Antibody variants against a DUF3263 domain-containing protein

A surface rich in arginine poses an awkward chemical problem. Its side chains are long, mobile and well hydrated, and a binder has to make up for whatever water it displaces. The site considered here, on a DUF3263 domain-containing protein from Microbacteriaceae, combined several helical arginines with an aspartate, a few neutral polar groups, a phenylalanine and a leucine-bearing loop. All the structures and binding effects described were predicted by computation, and none was measured in a laboratory.

The target sequence was: MGEAERAGADGTPVGPAPATGLSDRDRAVLDFEARGWKHAGAKEQAIRSQFGLSAARYYQLLGRVIESPAALVHDPMLVRRLQRVRADRLEARTERLRPPR

The starting binder, an antibody Fv, was: VH: QVQLVQSGAEVKKPGASVKVSCKASGYTFTDLDINWVRQATGQGLEWMGWIDPESGSTGYAQKFQGRVTMTRNTSISTAYMELSSLRSEDTAVYYCARPPPDDPGSAFDYWGQGTTVTVSS VL: QSVLTQPPSVSAAPGQKVTISCSGSSSNIGGKLVSWYQQLPGTAPKLLIYDNSERPSGIPDRFSGSKSGTSATLGITGLQTGDEADYYCGTLDSSSSYGFVFGGGTKLTVL

Computed backbone of the complex, before any changes:
């Protein structure tokens, strides 16, 4: 049995580094979310001024951004929190749309 | 196959209004803003405002606040820009444009062909 | 007067390279995504670059975009006579009413 491969002292990956494909768009979205918004109305006004998007279109974009592997590498705590919030919202929306039958 | 097709050229007198239409096809009209941009002869591009076709919400450049009204009719996938109290300085080509579907609204990937509005006495 | 400043004109010979600058502020280029447009005479503008450095499908890689601080740059290599056009930068601006702004435009002459 060969010796276990030693990890570098700083944690640098041994093989070819994955593409760090975090686009300037995706970075802008994650930086905006990292500001820590408490009030939805203030956030929605800021979305229009920062990105020129409606809240609905912004949250569609955010959903795509947080599913990117590059986003998770960039800020794993933020991305995991945003994924959880989105999952909770989708569950709540499904409860409201439950068929009467 | 995305197209934005605008209404024909207009000639107006000072003090009148003009309403330019922009019919969208090749995508879901309510998914993306329509922006309006004008260009006087030999001059640069000047952004006028946006409309969200889903909600009808608008935002106007300060220069046009009070003179411009942007509307839409979702049943025929058409946006409108109306400019009132026309002056000779409003003589320009007026464009509608849309952002790319996956972009945060800082770019315009499809443009209408332009509508020439001439204001002369 | 344009919030985004571009040189009025630039020129270079076929095959050479040129850069076109776009200077703004923290209320626009410094905190927002930049796009670039080519306008051939008598035509609507065409998107060349969006999100600072991304090329739409069909734009060759001899067109490039970058941003540093409050300035953006369009680069064009391997100049062709068909590149003779007006070039505009654009971005969102938050200094007054939040809205979009274009640079004043740069006429590129290919000599």
């Amino acid at each position: 049995m060969g010796e276990a491969e030693r990890a570098g002292a700083d944690g640098t990956p041994v093989g070819p580094a994955p593409a760090t494909g975090l686009s300037d768009r995706d970075r802008a979205v994650l930086d905006f979310e990292a500001r820590g918004w408490k009030h939805a109305g203030a956030k929605e006004q800021a979305i229009r001024s920062q990105f020129g998007l409606s809240a609905a279109r912004y949250y569609q974009l955010l959903g795509r951004v947080i599913e990117s592997p590059a986003a998770l590498v960039h800020d794993p705590m933020l991305v995991r929190r945003l994924q959880r919030v989105r999952a909770d919202r989708l569950e709540a929306r499904t409860e409201r749309l439950r068929p009467p039958r | 196959q995305v197209q934005l097709v605008q209404s024909g050229a207009e000639v107006k007198k000072p003090g009148a209004s003009v309403k330019v239409s922009c019919k969208a096809s090749g995508y879901t009209f309510t998914d993306l803003d329509i922006n309006w941009v004008r260009q006087a002869t030999g001059q640069g591009l000047e952004w006028m405002g946006w409309i969200d076709p889903e909600s009808g919400s608008t935002g106007y450049a300060q220069k046009f606040q009070g003179r411009v009204t942007m509307t839409r009719n979702t049943s025929i996938s058409t946006a409108y820009m109306e400019l009132s109290s026309l002056r000779s300085e409003d003589t320009a080509v007026y464009y509608c444009a849309r952002p790319p579907p996956d972009d945060p609204g800082s770019a315009f990937d499809y443009w209408g062909q332009g509508t020439t509005v001439t204001v002369s006495s | 007067q344009s919030v985004l400043t571009q040189p009025p004109s630039v020129s270079a010979a076929p095959g050479q390279k040129v850069t076109i600058s776009c200077s703004g502020s923290s209320s626009n280029i410094g905190g927002k995504l930049v796009s670039w447009y080519q306008q051939l005479p008598g035509t609507a503008p065409k998107l060349l670059i969006y999100d600072n450095s991304e090329r739409p499908s069909g734009i060759p890689d001899r067109f490039s975009g970058s941003k540093s601080g409050t300035s953006a740059t369009l680069g064009i290599t391997g100049l062709q006579t068909g590149d003779e056009a007006d070039y505009y930068c654009g971005t969102l601006d938050s200094s007054s009413s939040y809205g979009f702004v274009f640079g004043g435009g740069t006429k590129l002459t290919v000599l």

Binder residues carry H: or L: for the heavy or light chain, and target residues have no prefix. Numbering runs sequentially along each chain, without an antibody numbering scheme. Each design was compared with its parent, the best design up to that point.

In the starting model, the heavy chain formed salt bridges to R48, R57 and R64 and laid H:W50 against R48. The light chain met D24, R25, Q50 and F51.

The first design combined H:L32D in CDR-H1 with L:G31N in CDR-L1. The leucine had only grazed R57, while the glycine made a backbone hydrogen bond to Q50. The prediction was a gain in affinity, and both mutations were kept. H:D32 formed a salt bridge to R57, and L:N31 preserved the backbone bond. Elsewhere, R25 acquired salt bridges from H:D103 and L:D51 and lost its hydrogen bond with H:D102, while H:P104 came away from R25 and F51. A carboxylate beside R57 was an attractive explanation, but the two mutations were not separated.

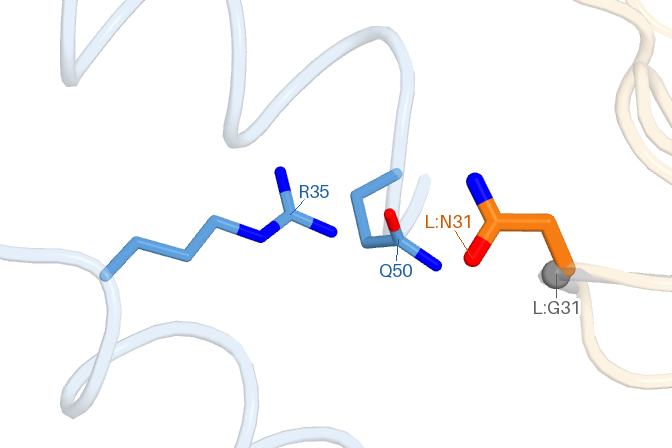
L:G31N near R35 and Q50, with the old binder laid onto the new pose, the old residue in gray, the new in orange and target residues in blue. In every panel, a dashed line is a polar contact in that particular model; the text counts only contacts that most of the models share.

H:D102G removed a CDR-H3 aspartate that by then made only marginal contact with R64. Set against the parent, its predicted binding was far inferior. The variant could not be placed reliably on the target. So light a contact hardly explained the loss; perhaps glycine loosened the loop, or the charge mattered at longer range.

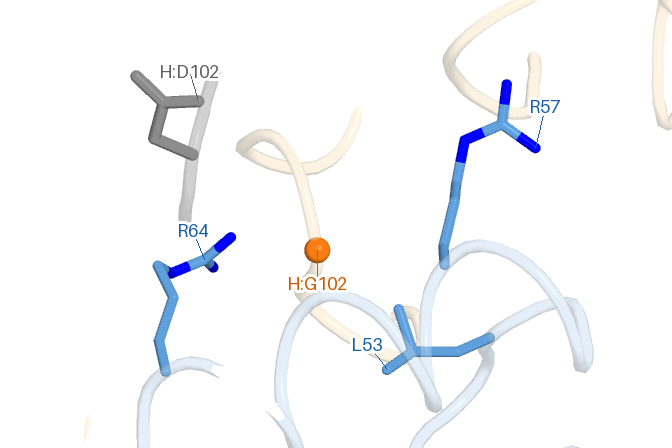
H:D102G laid onto the parent's pose, with L53, R57 and R64.

L:N31R replaced the asparagine that made the backbone hydrogen bond to Q50. It was predicted to leave the Fv a much poorer binder, and no dependable bound arrangement emerged. Glycine and asparagine had both supported that bond, so the trouble plausibly lay in bringing a long, positive side chain toward an already basic surface.

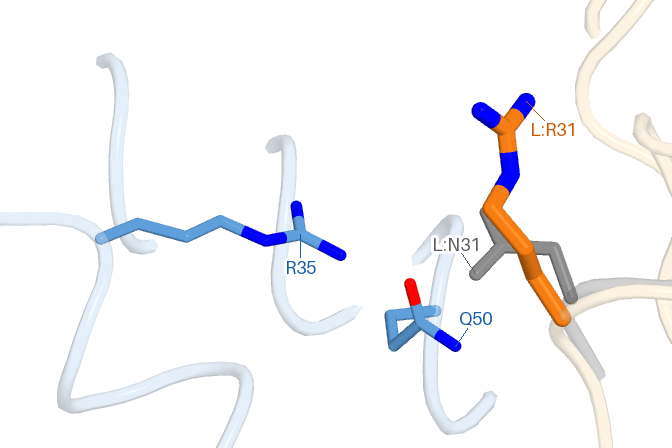
L:N31R laid onto the parent's pose, beside R35 and Q50.

H:S106P changed a CDR-H3 serine that just brushed F51. In the calculation it helped binding, and it was carried forward. The proline packed against F51. Its ring offered a nonpolar face to the phenylalanine and also restricted the backbone, and either effect could have contributed.

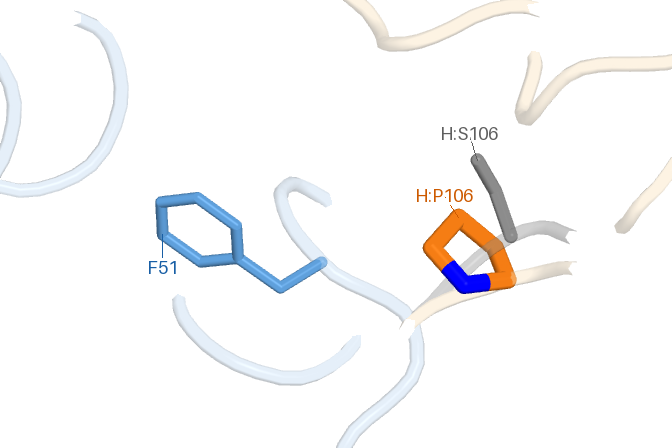
H:S106P beside F51.

The next design paired H:P106L with L:L92V in CDR-L3, altering two residues that both rested on F51. The computed result was a large loss in affinity, so the parent stood. The pose shifted, H:L106 lay against G52, and L:V92 only skimmed R48, S49, F51 and G52. Losing the packing around F51 from both chains probably did the damage, though the share of each mutation was unknown.

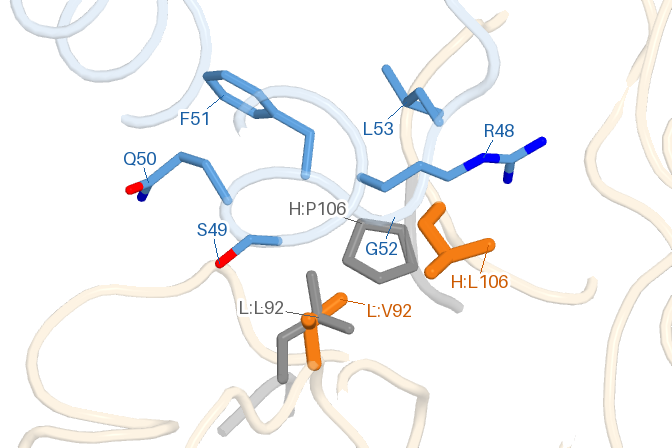
L:L92V and H:P106L along the target stretch from R48 to L53.

H:A107N altered a CDR-H3 alanine that had no persistent contact with the target. Its modelled binding was superior to the parent's, and it became the new parent. The asparagine found no stable partner on the target either, and the packing of H:P104 on R57 and of H:P106 on F51 was lost. The contacts did not explain this gain; an effect on the loop's own conformation was one possibility.

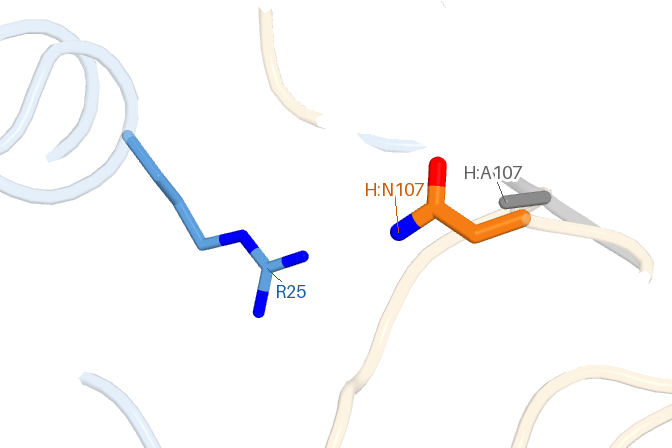
H:A107N, shown with R25.

L:L92P exchanged the leucine lying against F51 for proline. The Fv was predicted to be a poorer binder, and the leucine stayed. Proline contacted both Q50 and F51, but the pose moved. H:P101 and H:D102 gained backbone hydrogen bonds to R57 and R64, respectively, and H:P104 traded L53 for R57. Both designs that shortened L:L92 had shifted, suggesting that its reach helped set how the Fv sat on the target.

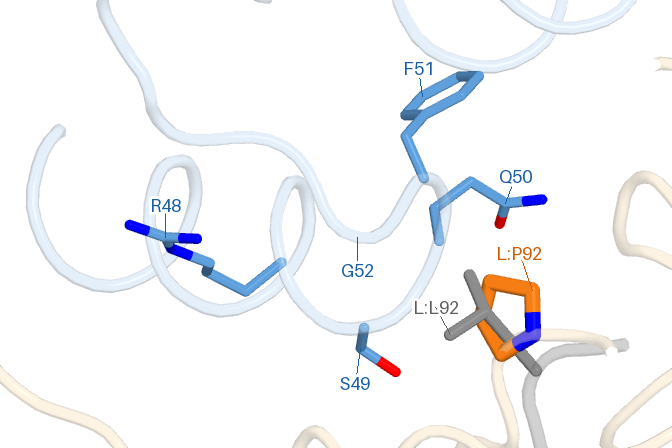
L:L92P with R48, S49, Q50, F51 and G52.

H:P104F put an aromatic ring in place of the CDR-H3 proline, which in this parent lay against L53. The mutation was roughly neutral for predicted binding and was not adopted. Phenylalanine spread across L53, R57, Q60, L61 and R64, while R57 gained backbone hydrogen bonds with H:P101 and H:D103 and lost the one with H:D31. The broader contact may have been offset by giving up proline's rigidity.

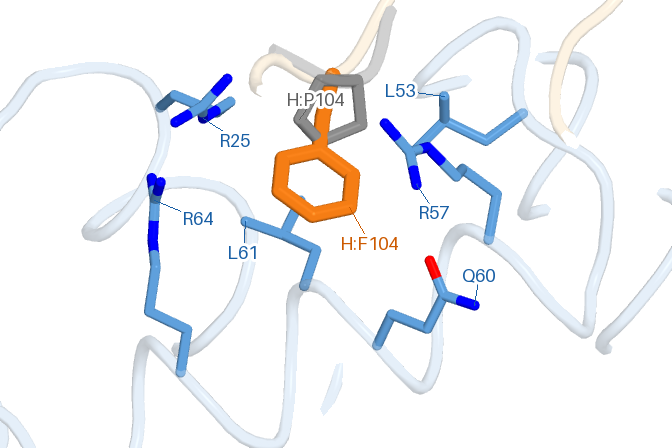
H:P104F among R25, L53, R57, Q60, L61 and R64, with the old binder laid onto the new pose.

L:N52H changed the CDR-L2 asparagine that lay against D24 and hydrogen bonded to it. Predicted affinity fell sharply. Histidine still touched D24 but made no hydrogen bond. Presumably its ring could not place a donor where the amide had, leaving the carboxylate partly covered without compensation.

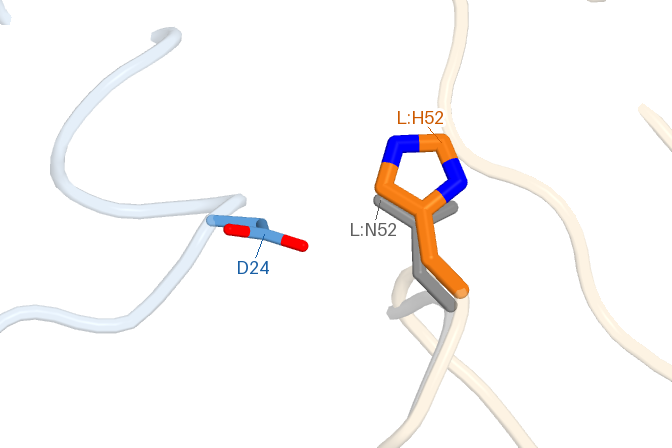
L:N52H beside D24.

H:D103I replaced the CDR-H3 aspartate that formed a salt bridge with R25. Compared with the parent, the variant was computed to bind better, and the mutation was kept. Isoleucine scarcely reached R25, but neighboring H:P104 now packed against that arginine. A salt bridge can return less than it costs in desolvation, and with L:D51 also available to R25, this aspartate may have been more burden than help.

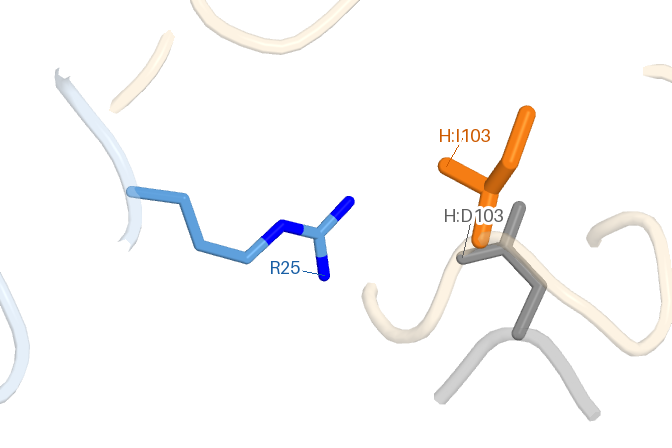
H:D103I beside R25.

H:D32F substituted phenylalanine for the aspartate paired with R57. It was predicted to make a weaker binder and was set aside. The ring made only glancing contact with R57, and L:L92 lost its packing on G52. Neither leucine nor phenylalanine had engaged the arginine well from here, which argued that the position called for a carboxylate.

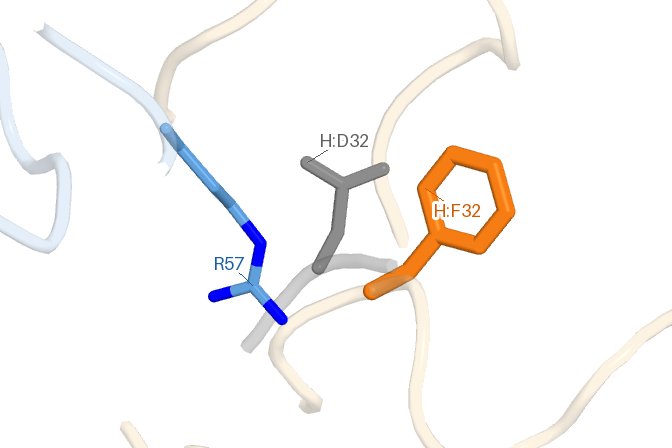
H:D32F beside R57.

L:L33I swapped the CDR-L1 leucine lying across D24 and R25 for its isomer. This hindered binding in the model, and the leucine was retained. Isoleucine touched the same residues, but the pose shifted and H:P104 picked up L61. Branching closer to the backbone may have made the Fv settle less comfortably.

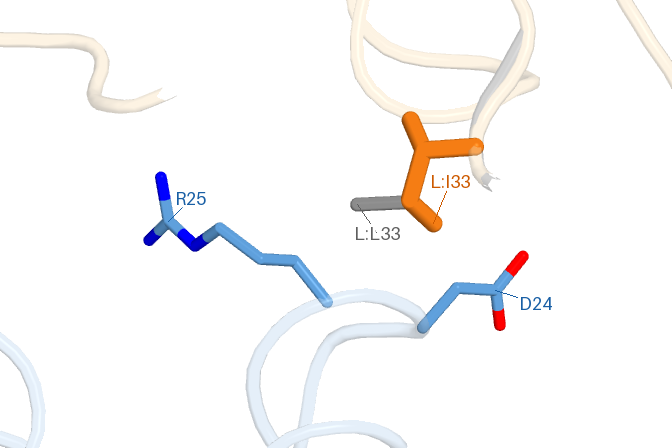
L:L33I with D24 and R25, the old binder laid onto the new pose.

L:L33Y replaced that same leucine, on D24 and R25, with a larger aromatic residue. The predicted loss in affinity was large. Tyrosine held R25 but not D24, L:N31 and L:K32 both let go of Q50, and L:D51 no longer packed against R25. New backbone hydrogen bonds from H:P100 and H:I103 to R57, and contact between H:P104 and L61, did not compensate. The ring was probably too bulky for the light chain to stay properly seated.

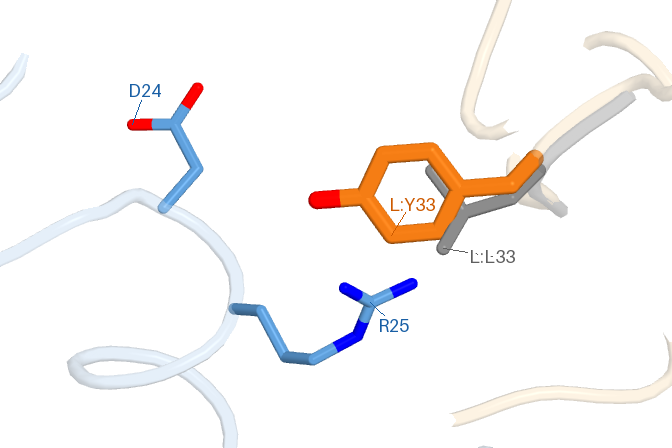
L:L33Y with D24 and R25, the old binder laid onto the new pose.

H:I103T put a smaller, more polar residue where isoleucine lightly touched R25. Its computed binding was essentially indistinguishable from the parent's, so isoleucine remained. Threonine was equally peripheral, and the contacts of H:P104 with R25 and L:L92 with G52 dropped away. The earlier gain here therefore seemed to owe more to removing aspartate, or to the beta branching both replacements shared, than to hydrophobicity or the neighboring proline's packing.

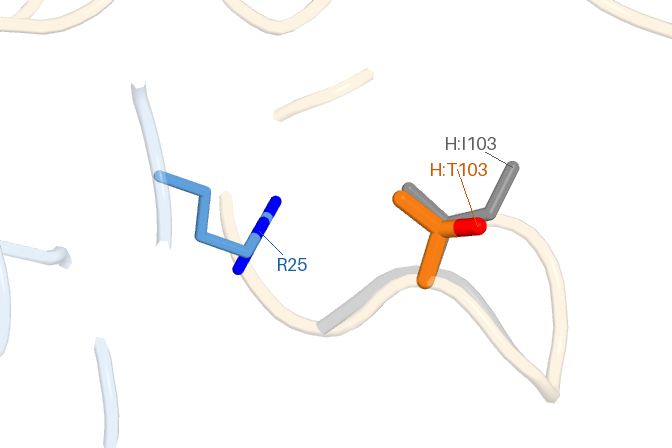
H:I103T beside R25.

L:Y98F took the hydroxyl off a CDR-L3 tyrosine resting on S49. Binding was predicted to be about unchanged, and the parent was kept. Phenylalanine sat against S49 too, implying that the ring supplied the contact and the hydroxyl added little.

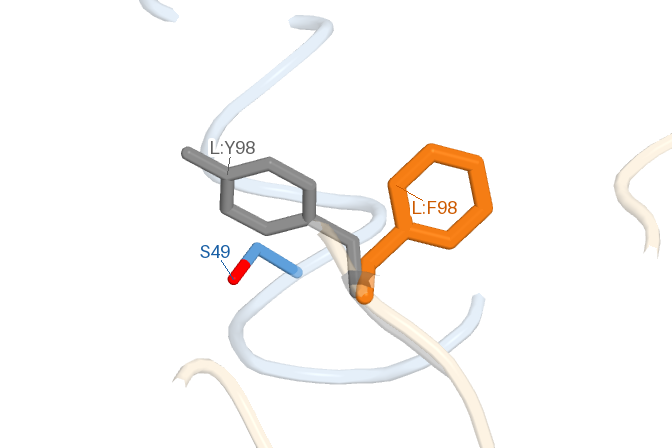
L:Y98F beside S49.

Another design joined L:N52R with L:S94Q. The asparagine had hydrogen bonded to D24, and the serine, in CDR-L3, had grazed S49. Together the mutations weakened predicted binding, and neither was kept. Arginine formed a salt bridge with D24, while glutamine stayed at the fringe of S49. The loss could not be assigned to either alone, though the histidine result also suggested that a compact amide suited D24 better than a larger group.

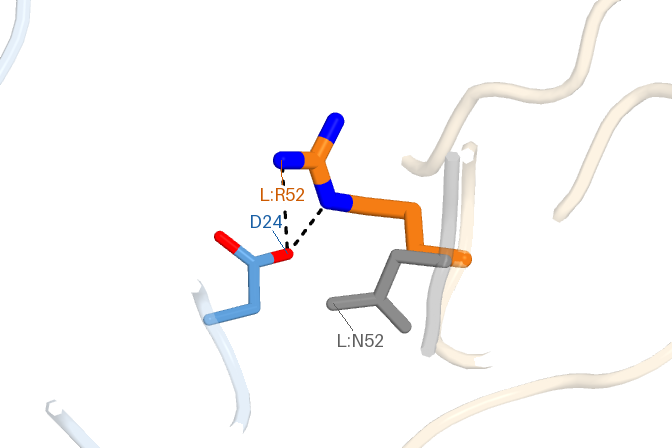
L:N52R beside D24.

H:P104F was then made in the current parent, where the proline packed against R25, L53 and R57 and made a backbone hydrogen bond to R25. This time the calculation gave a large loss in affinity, with no trustworthy pose. The parent that had tolerated the same mutation differed only in having aspartate at H:103. With isoleucine next door, the loop apparently depended more on its proline.

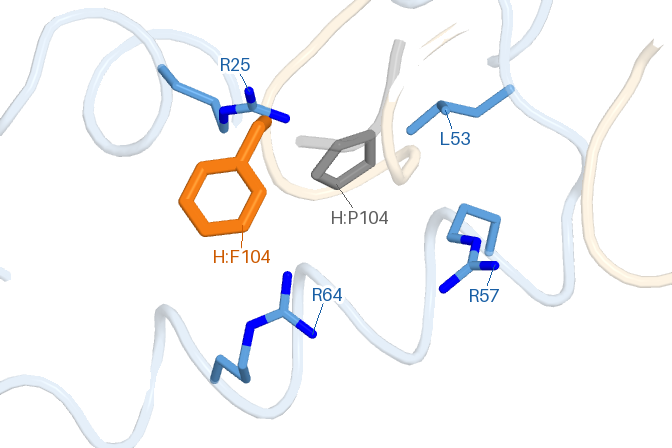
H:P104F laid onto the parent's pose, with R25, L53, R57 and R64.

H:P104Y was combined with L:D51W, replacing the proline on R25, L53 and R57 along with the CDR-L2 aspartate that packed against R25 and paired with its charge. Predicted binding was inferior to the parent's. Tyrosine covered L53, R57, Q60, L61 and R64 and hydrogen bonded to R64, while tryptophan lay against R25 with no salt bridge. Both mutations took interactions away from R25, a plausible cause, although their effects could not be separated.

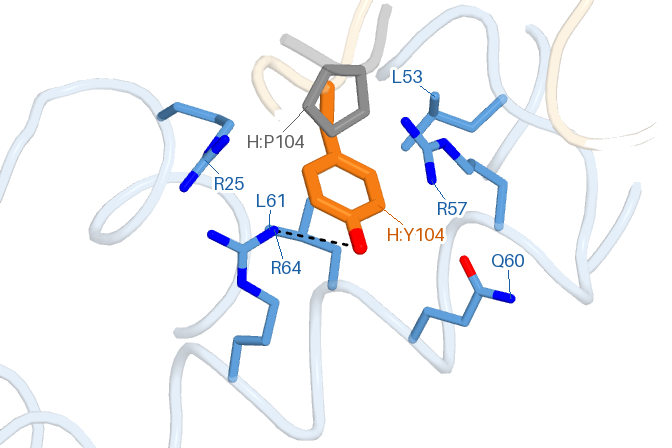
H:P104Y among R25, L53, R57, Q60, L61 and R64.

The best design of the series carried H:L32D, H:D103I, H:S106P, H:A107N and L:G31N. It was predicted to bind far better than the start, with a confidently modelled interface.

Its sequence was: VH: QVQLVQSGAEVKKPGASVKVSCKASGYTFTDDDINWVRQATGQGLEWMGWIDPESGSTGYAQKFQGRVTMTRNTSISTAYMELSSLRSEDTAVYYCARPPPDIPGPNFDYWGQGTTVTVSS VL: QSVLTQPPSVSAAPGQKVTISCSGSSSNIGNKLVSWYQQLPGTAPKLLIYDNSERPSGIPDRFSGSKSGTSATLGITGLQTGDEADYYCGTLDSSSSYGFVFGGGTKLTVL

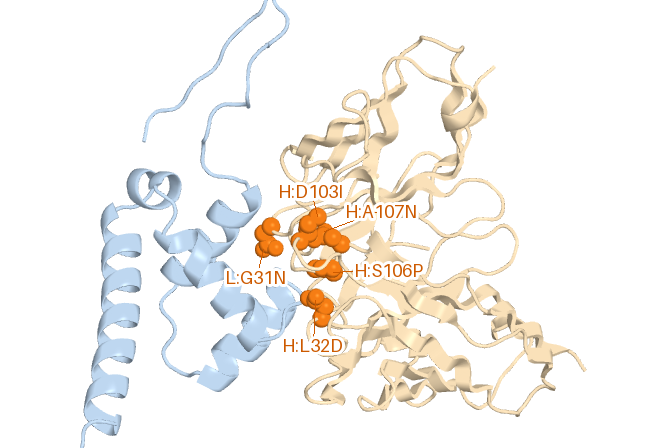
The whole final complex, with the target in pale blue, the binder in pale orange and side chains that differ from the start as orange spheres.

Taken together, the predictions favored well-placed carboxylates facing the arginines: H:D32 at R57, H:D33 at R48 and L:D51 at R25. H:W50 also packed against R48, though neither it nor H:D33 was varied. On the light chain they favored a close fit, with a small amide at L:52 bonding to D24, leucine at L:33 across D24 and R25, and leucine at L:92 on F51 and G52. L:N31 and L:K32 held Q50, and either tyrosine or phenylalanine at L:98 served against S49. In CDR-H3 they favored aspartate over glycine at H:102, an uncharged isoleucine or threonine at H:103, prolines at H:104 and H:106, and asparagine at H:107.

They argued against arginine at L:31, hydrophobic residues at H:32, bulkier groups at L:33 or L:52, and shorter ones at L:92. Aromatic rings at H:104 widened the contact in some models without any predicted benefit. At this site, an added salt bridge or a larger footprint was a poor guide to computed affinity unless the existing fit survived.